The target is a response regulatory domain-containing protein.

Target sequence: MNILLVEDHQDTQRVLSTLLKHSGHQILVASNYLQALRLLVRTQPEVLLCDLGLPDGDGLDLVAKAKMQRPGIKTIAVTGRASDEEREIGLKAGFDHYVTKPLDFQALRALLAADK

Starting binder: SSEKEEEEKYEKKVKKVVEKIAKEYGVKNPEELLEFFLEVFRALAYTFKKEKEGLTPEERYKNALKVFKARIGDFIDDILKNQ

Backbone model:
């Protein structure tokens, strides 16, 4: 699948990109909100994999824009701790799934393989 | 201790873990495996930095090493799989 990965930390970007490419996906990487917005508009990815803690913008706003552009886009939030409150806010914003840190790649792989 | 000093201290421990695994699996070029697993370790340490207020650098890297040791098997299959 074509995945837009939005992550500001270089080592995290590299690990996720390596593992997702080994699973047969095509990956575009954005290090911040503005880069993500440009790629979202230009490329229409099938999956948005987004860290909520972006340095220059709101990952929740990015999800809303992604869903407006492509209602069927799969949106997965990456967060370090998923409190009940944080999950509730993200789900209201339009994230379909959460993956908690430290990064659980097996859970991510399962979410990407699902038809939802 | 500084952030850099603790990072280097714990990266040496990661190197020892990776070297043991490279031997167990018969990995021919262990340097490439080490580079990937150092990236994994740093990603884990960054997560603790973002998520756990009040942790010293030593506490963050110690926690990251603990998770690394528990989770390394998940990454071995993914990175060593022939695709």
């Amino acid at each position: 699948m074509n995945i837009l990965l939005v992550e500001d930390h270089q080592d995290t970007q590299r690990v996720l990109s390596t593992l997702l490419k080994h699973s047969g996906h095509q990956i575009l990487v954005a290090s911040n909100y503005l880069q993500a917005l440009r790629l979202l508009v230009r490329t229409q990815p099938e999956v948005l994999l987004c860290d909520l803690g972006l340095p220059d913008g709101d990952g929740l706003d990015l999800v809303a824009k992604a869903k407006m552009q492509r209602p069927g886009i799969k949106t997965i939030a990456v967060t370090g701790r998923a409190s009940d409150e944080e999950r509730e806010i993200g789900l209201k914003a339009g994230f379909d799934h959460y993956v908690t840190k430290p990064l659980d790649f097996q859970a991510l792989r399962a979410l990407l393989a699902a038809d939802k | 201790s500084s952030e850099k000093e603790e990072e280097e201290k714990y990266e040496k421990k990661v190197k020892k873990v990776v070297e043991k695994i490279a031997k167990e699996y018969g990995v021919k070029n262990p340097e490439e495996l080490l580079e990937f697993f150092l990236e994994v370790f740093r990603a884990l340490a960054y997560t603790f930095k973002k998520e756990k207020e009040g942790l010293t650098p030593e506490e963050r890297y110690k926690n990251a090493l603990k998770v690394f040791k528990a989770r390394i098997g998940d990454f071995i299959d993914d990175i060593l799989k022939n695709q």

Nothing here has been measured: every structure and every effect on binding is a computed prediction.

## Mutant 1: R71Y

What happens when R71, in the binder's third helix, becomes tyrosine?

Result: R71Y scores below the starting design, which remains the incumbent, the best design so far. Neither can be placed reliably on the target, so contacts cannot explain the drop.

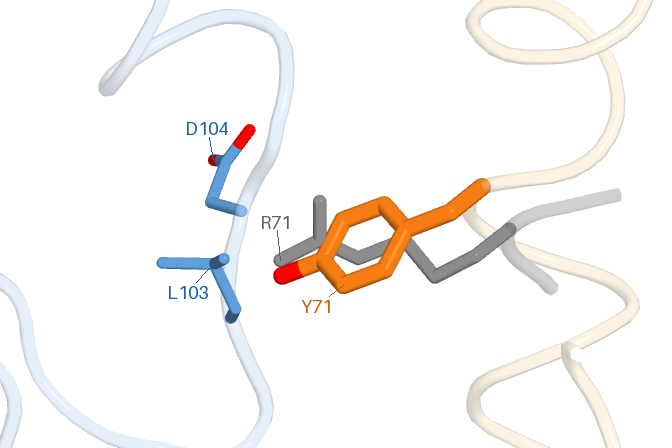
R71Y beside target L103 and D104, with the old side chain gray, the new one orange and target residues blue. In every panel, a dashed line is a polar contact in that particular model; the text counts only contacts that most of the models share.

## Mutant 2: Y46N

How does a small, polar asparagine compare with Y46 in the binder's second helix?

Result: Y46N is expected to hurt. It gives up a broad aromatic surface, but with both binding modes uncertain, we cannot say what that ring touches.

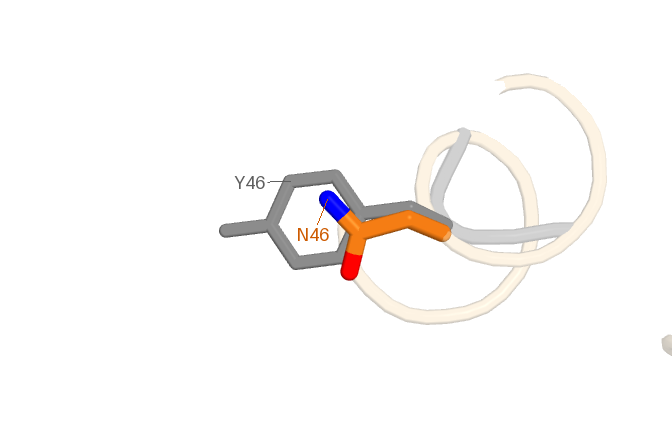
Y46N, with the old binder laid onto the new pose and no target residue near enough to draw.

## Mutant 3: F68A

What if the binder's F68, in helix 3, shrinks to alanine?

Result: Predicted affinity is lower with F68A. Removing a large hydrophobic group can loosen a helical bundle, though that is only a guess without a dependable model of either complex.

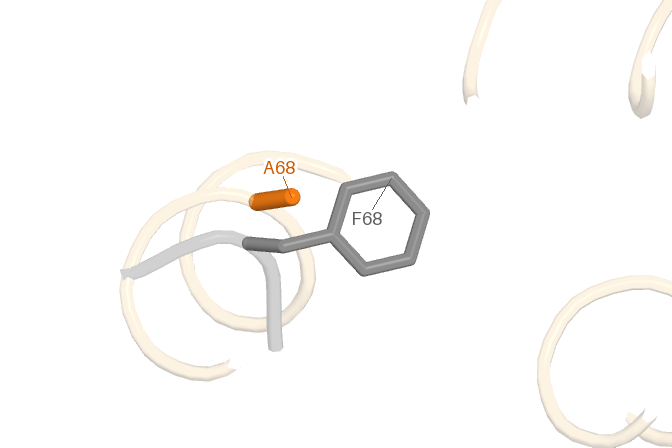
F68A, with the old binder overlaid on the new pose and no target residue within drawing range.

## Mutant 4: Y46R

How does a positively charged arginine fare at binder position 46?

Result: Y46R is predicted to weaken binding. The binder's placement stays unresolved, so the loss cannot be traced to any target residue.

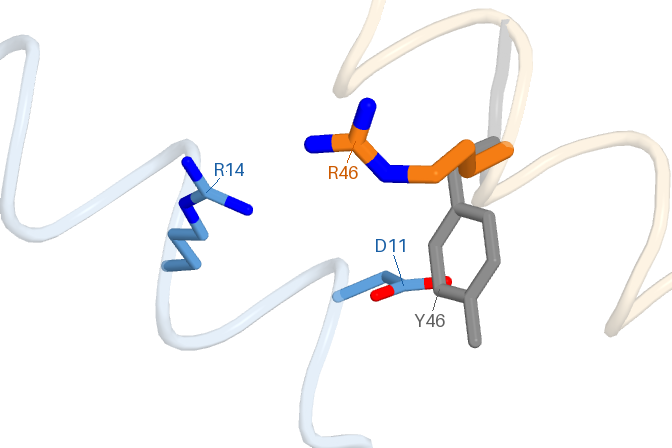
Y46R near target D11 and R14, with the old binder laid onto the new pose.

## Mutant 5: A43L

What does enlarging the binder's A43, in helix 2, to leucine do?

Result: A43L scores below the incumbent. Leucine may need more room than this position offers, but the structures are too uncertain to show it.

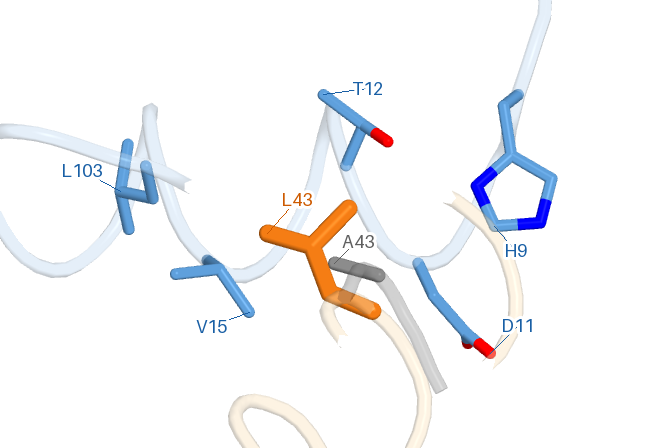
A43L among target H9, D11, T12, V15 and L103.

## Mutant 6: D78S

What if D78, in binder helix 3, loses its charge and becomes serine?

Result: D78S scores about level with the starting design, which stays the incumbent. A small, neutral side chain here leaves the binding mode as unclear as before.

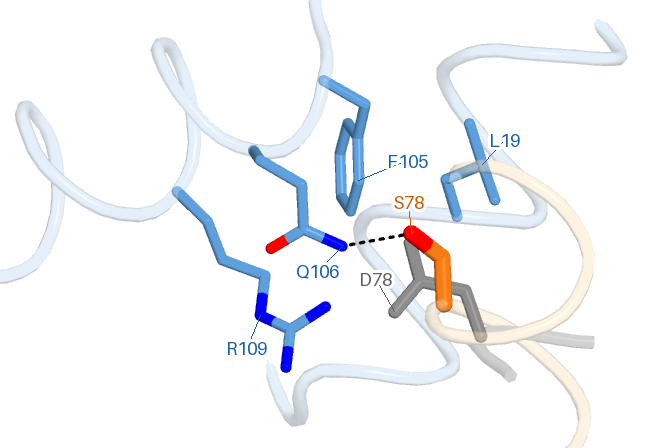
D78S with target L19, F105, Q106 and R109.

## Mutant 7: F75Y

What comes of adding a hydroxyl to F75 in binder helix 3, making it tyrosine?

Result: F75Y is predicted to strengthen binding and becomes the incumbent. The binder now has a well-defined place on the target, with Y75 resting against target L19. Tyrosine keeps a ring suited to leucine's hydrophobic surface, and its polar tip may better tolerate partial exposure to water. No hydrogen bond from Y75 to the target appears, so the hydroxyl's role remains unclear.

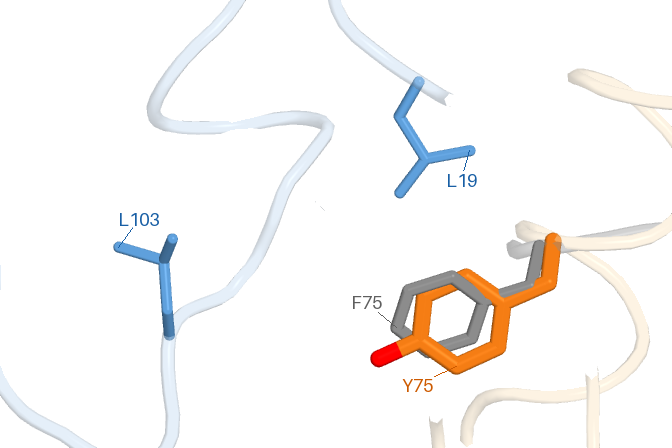
F75Y beside target L19 and L103.

## Mutant 8: E51N

How does the binder respond when E51, in helix 2, becomes asparagine?

Result: E51N is expected to hurt. In the incumbent, E51 lies against target G80 and K101 and forms a salt bridge with that lysine; the mutant has no clear placement. Asparagine is both shorter and uncharged, so this change cannot separate lost packing from lost charge.

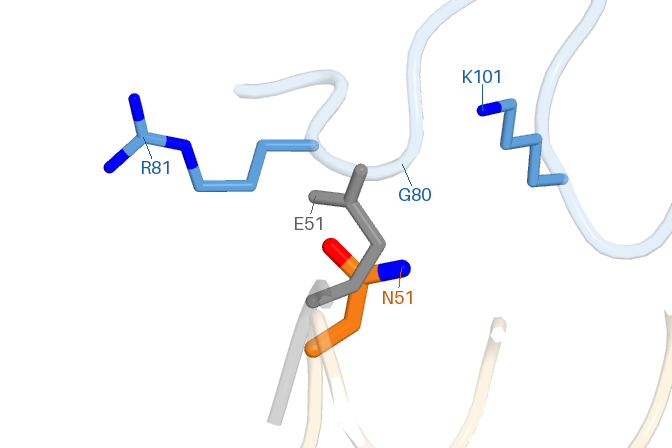
E51N with target G80, R81 and K101.

## Mutant 9: Y75N

What if asparagine replaces the binder's newly acquired Y75?

Result: Y75N scores far below the incumbent. Tyrosine covers target L19, whereas with asparagine the whole arrangement becomes uncertain. Polarity alone seems insufficient: the position probably needs the ring's reach and surface too.

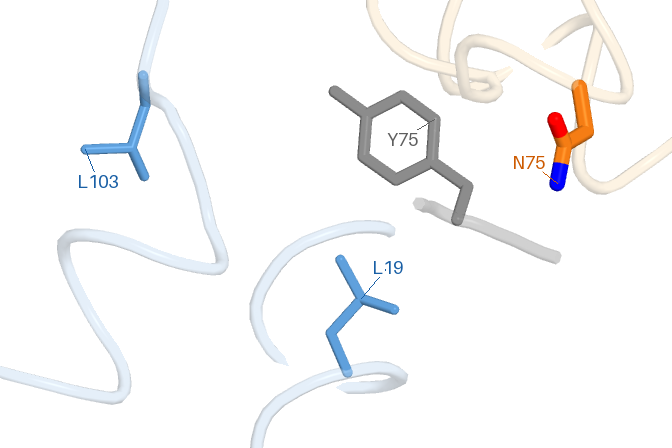
Y75N laid onto the earlier design's pose, beside target L19 and L103.

## Mutant 10: Y46H

How does histidine's smaller ring compare with the binder's Y46?

Result: Predicted affinity is essentially unchanged with Y46H, and the incumbent stays. Tyrosine contacts target H9 and hydrogen-bonds to target D8. Histidine keeps only the H9 contact, and binder K50 also stops packing against target G53. Neither lost interaction appears to count for much.

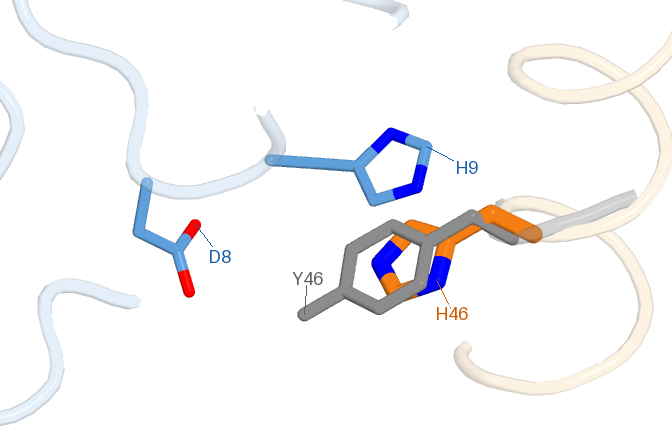
Y46H beside target D8 and H9.

## Mutant 11: K50L

What happens when K50, in binder helix 2, becomes a hydrophobic leucine?

Result: K50L is predicted to weaken binding sharply. The lysine forms salt bridges with target D8 and D51, touches target G53 and hydrogen-bonds to its backbone. Leucine can make none of those polar bonds, and the mutant no longer docks convincingly. They apparently outweigh any repulsion between binder K50 and the nearby target K101.

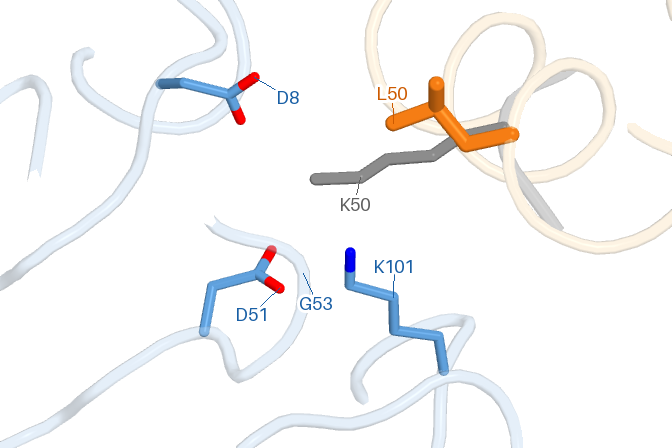
K50L laid onto the earlier design's pose, with target D8, D51, G53 and K101.

## Mutant 12: D78I

What does isoleucine do in place of the binder's D78?

Result: D78I scores far above the incumbent and is carried forward alongside F75Y. Aspartate touches target F105 and forms a salt bridge with target R109. Isoleucine gives up the bridge but nestles against L19, F105 and R109 on the target. Elsewhere, binder A43 gains contact with target D11, while binder K50 loses its packing against target G53.

The likely lesson is that this largely hydrophobic patch prefers a nonpolar partner. Serine's neutral outcome suggests that removing the charge is not enough, although that comparison comes from the starting design.

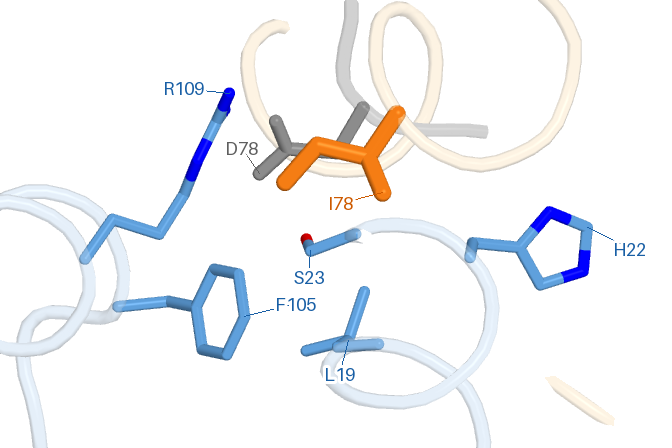
D78I among target L19, H22, S23, F105 and R109.

## Mutant 13: R71Y in a new background

How does R71Y fare in a binder that carries F75Y/D78I?

Result: Predicted affinity is much lower with R71Y. Here the arginine hydrogen-bonds to the backbone of target P102 and L103 and lies against target D104; with tyrosine, no reliable complex emerges. Arginine's flexible chain and multiple hydrogen-bond donors probably fit this loop in a way a rigid ring cannot.

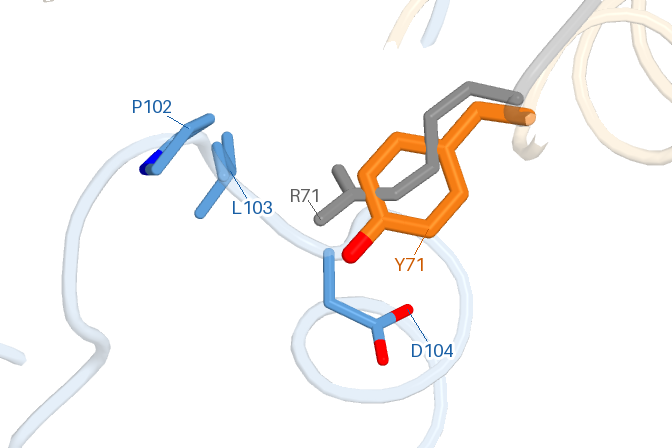
R71Y beside target P102, L103 and D104.

## Mutant 14: Y46I

What if the binder's Y46 trades its ring for a branched isoleucine?

Result: Y46I scores about the same as the incumbent and is not kept. In this background, tyrosine simply leans on target H9, and isoleucine does likewise. The contact does not seem to require an aromatic ring.

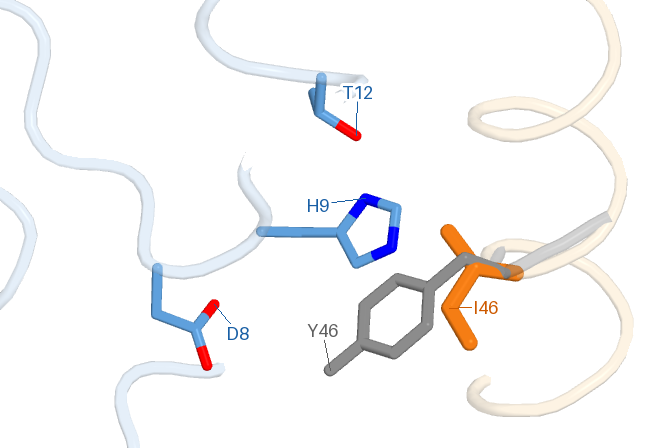
Y46I with target D8, H9 and T12.

## Mutant 15: E39A

What follows from trimming E39, in binder helix 2, to alanine?

Result: E39A is expected to help, making E39A/F75Y/D78I the incumbent. Glutamate touches target R14 and forms a salt bridge with it, but also sits near the negatively charged target D11. Alanine drops the bridge and fits against D11, so relief from repulsion plausibly outweighs the lost attraction.

The predicted gain comes despite two shifts elsewhere: binder D74 now lies near the like-charged target D104, and binder R71 loses its hydrogen bond to the backbone of target P102.

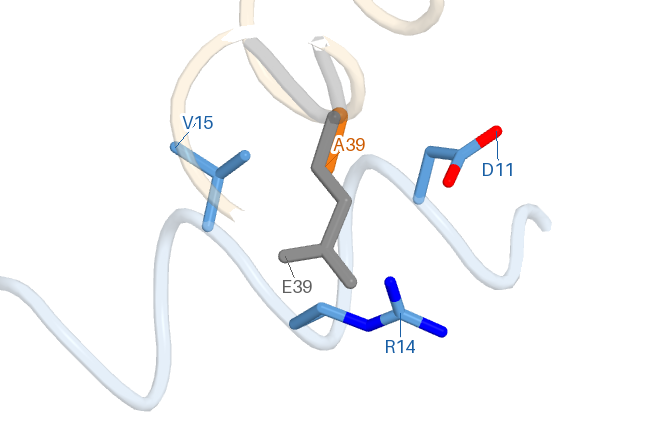
E39A beside target D11, R14 and V15.

## Mutant 16: R42K

How does lysine compare with R42 in binder helix 2?

Result: R42K makes little predicted difference, so arginine stays. Both positively charged side chains rest against target D11, which may be why they are interchangeable. Binder R71 regains its hydrogen bond to the backbone of target P102, with no evident benefit.

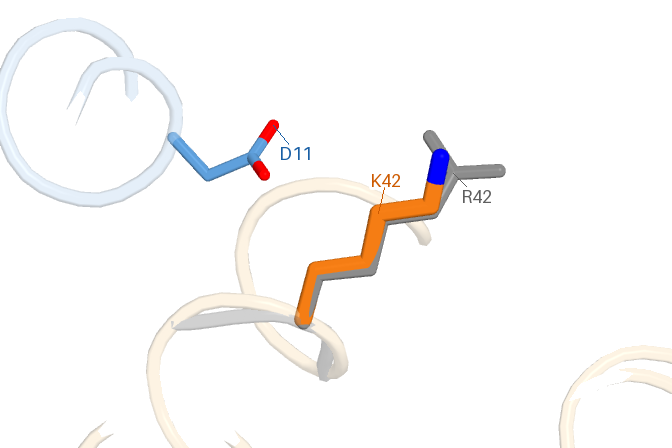
R42K next to target D11.

## Mutant 17: E51I

What happens with isoleucine at binder position 51?

Result: E51I scores on a par with the incumbent, which keeps its glutamate. Isoleucine maintains contact with target G80 and K101 without the salt bridge. Set beside the drop for E51N, this suggests that charge is dispensable if the replacement offers enough nonpolar surface.

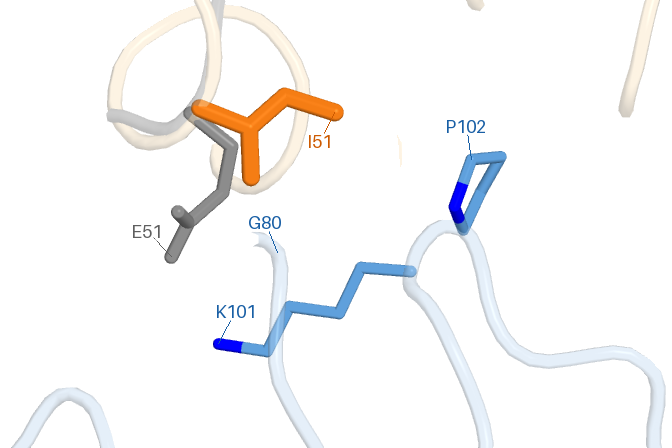
E51I with target G80, K101 and P102.

## Mutant 18: Y46P

What does proline do at binder position 46?

Result: Y46P is expected to hurt badly. Tyrosine contacts target H9, while the proline mutant cannot be positioned with confidence. Proline lacks the backbone NH that helical hydrogen bonding needs. Since histidine and isoleucine are tolerated, distortion of helix 2 is a likelier cause than loss of the tyrosine.

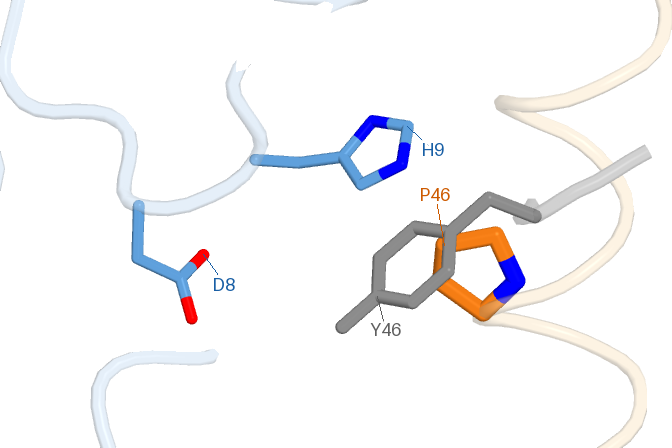
Y46P laid onto the earlier design's pose, beside target D8 and H9.

## The best design

The final incumbent is E39A/F75Y/D78I. It scores far above the starting design, and its interface is predicted with confidence.

Final binder: SSEKEEEEKYEKKVKKVVEKIAKEYGVKNPEELLEFFLAVFRALAYTFKKEKEGLTPEERYKNALKVFKARIGDYIDIILKNQ

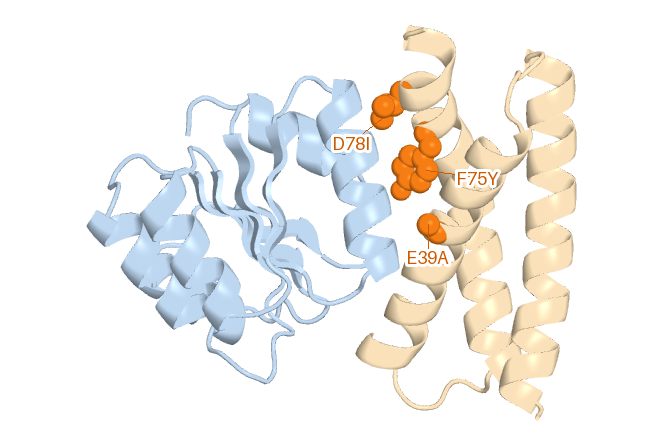
The whole final complex, with the target pale blue, the binder pale orange and the side chains of E39A/F75Y/D78I as orange spheres.

## What this target wants

The predictions favor hydrophobic coverage of the target's helical surface by binder helices 2 and 3. Tyrosine at binder position 75 meets target L19, and isoleucine at 78 spans target L19, F105 and R109. Binder F36 and V40 extend this coverage to target V15, though neither is tested by a change.

At the target's loops, the predictions favor long hydrogen-bond donors: binder K50 for the backbone of target G53, and binder R71 for that of target L103. Near target D11, a small, neutral alanine at binder position 39 is preferred to glutamate. Other binder positions allow a choice: arginine or lysine at 42, tyrosine, histidine or isoleucine at 46, and glutamate or isoleucine at 51.

In the binder, the predictions argue against acidic residues at 39 and 78, asparagine at 51 or 75, leucine at 50, tyrosine at 71 and proline at 46. A43L, F68A, Y46N and Y46R are also disfavored, though only tested in the poorly defined starting complex. Finally, a salt bridge is best judged by its surroundings, since two of the three retained changes remove one.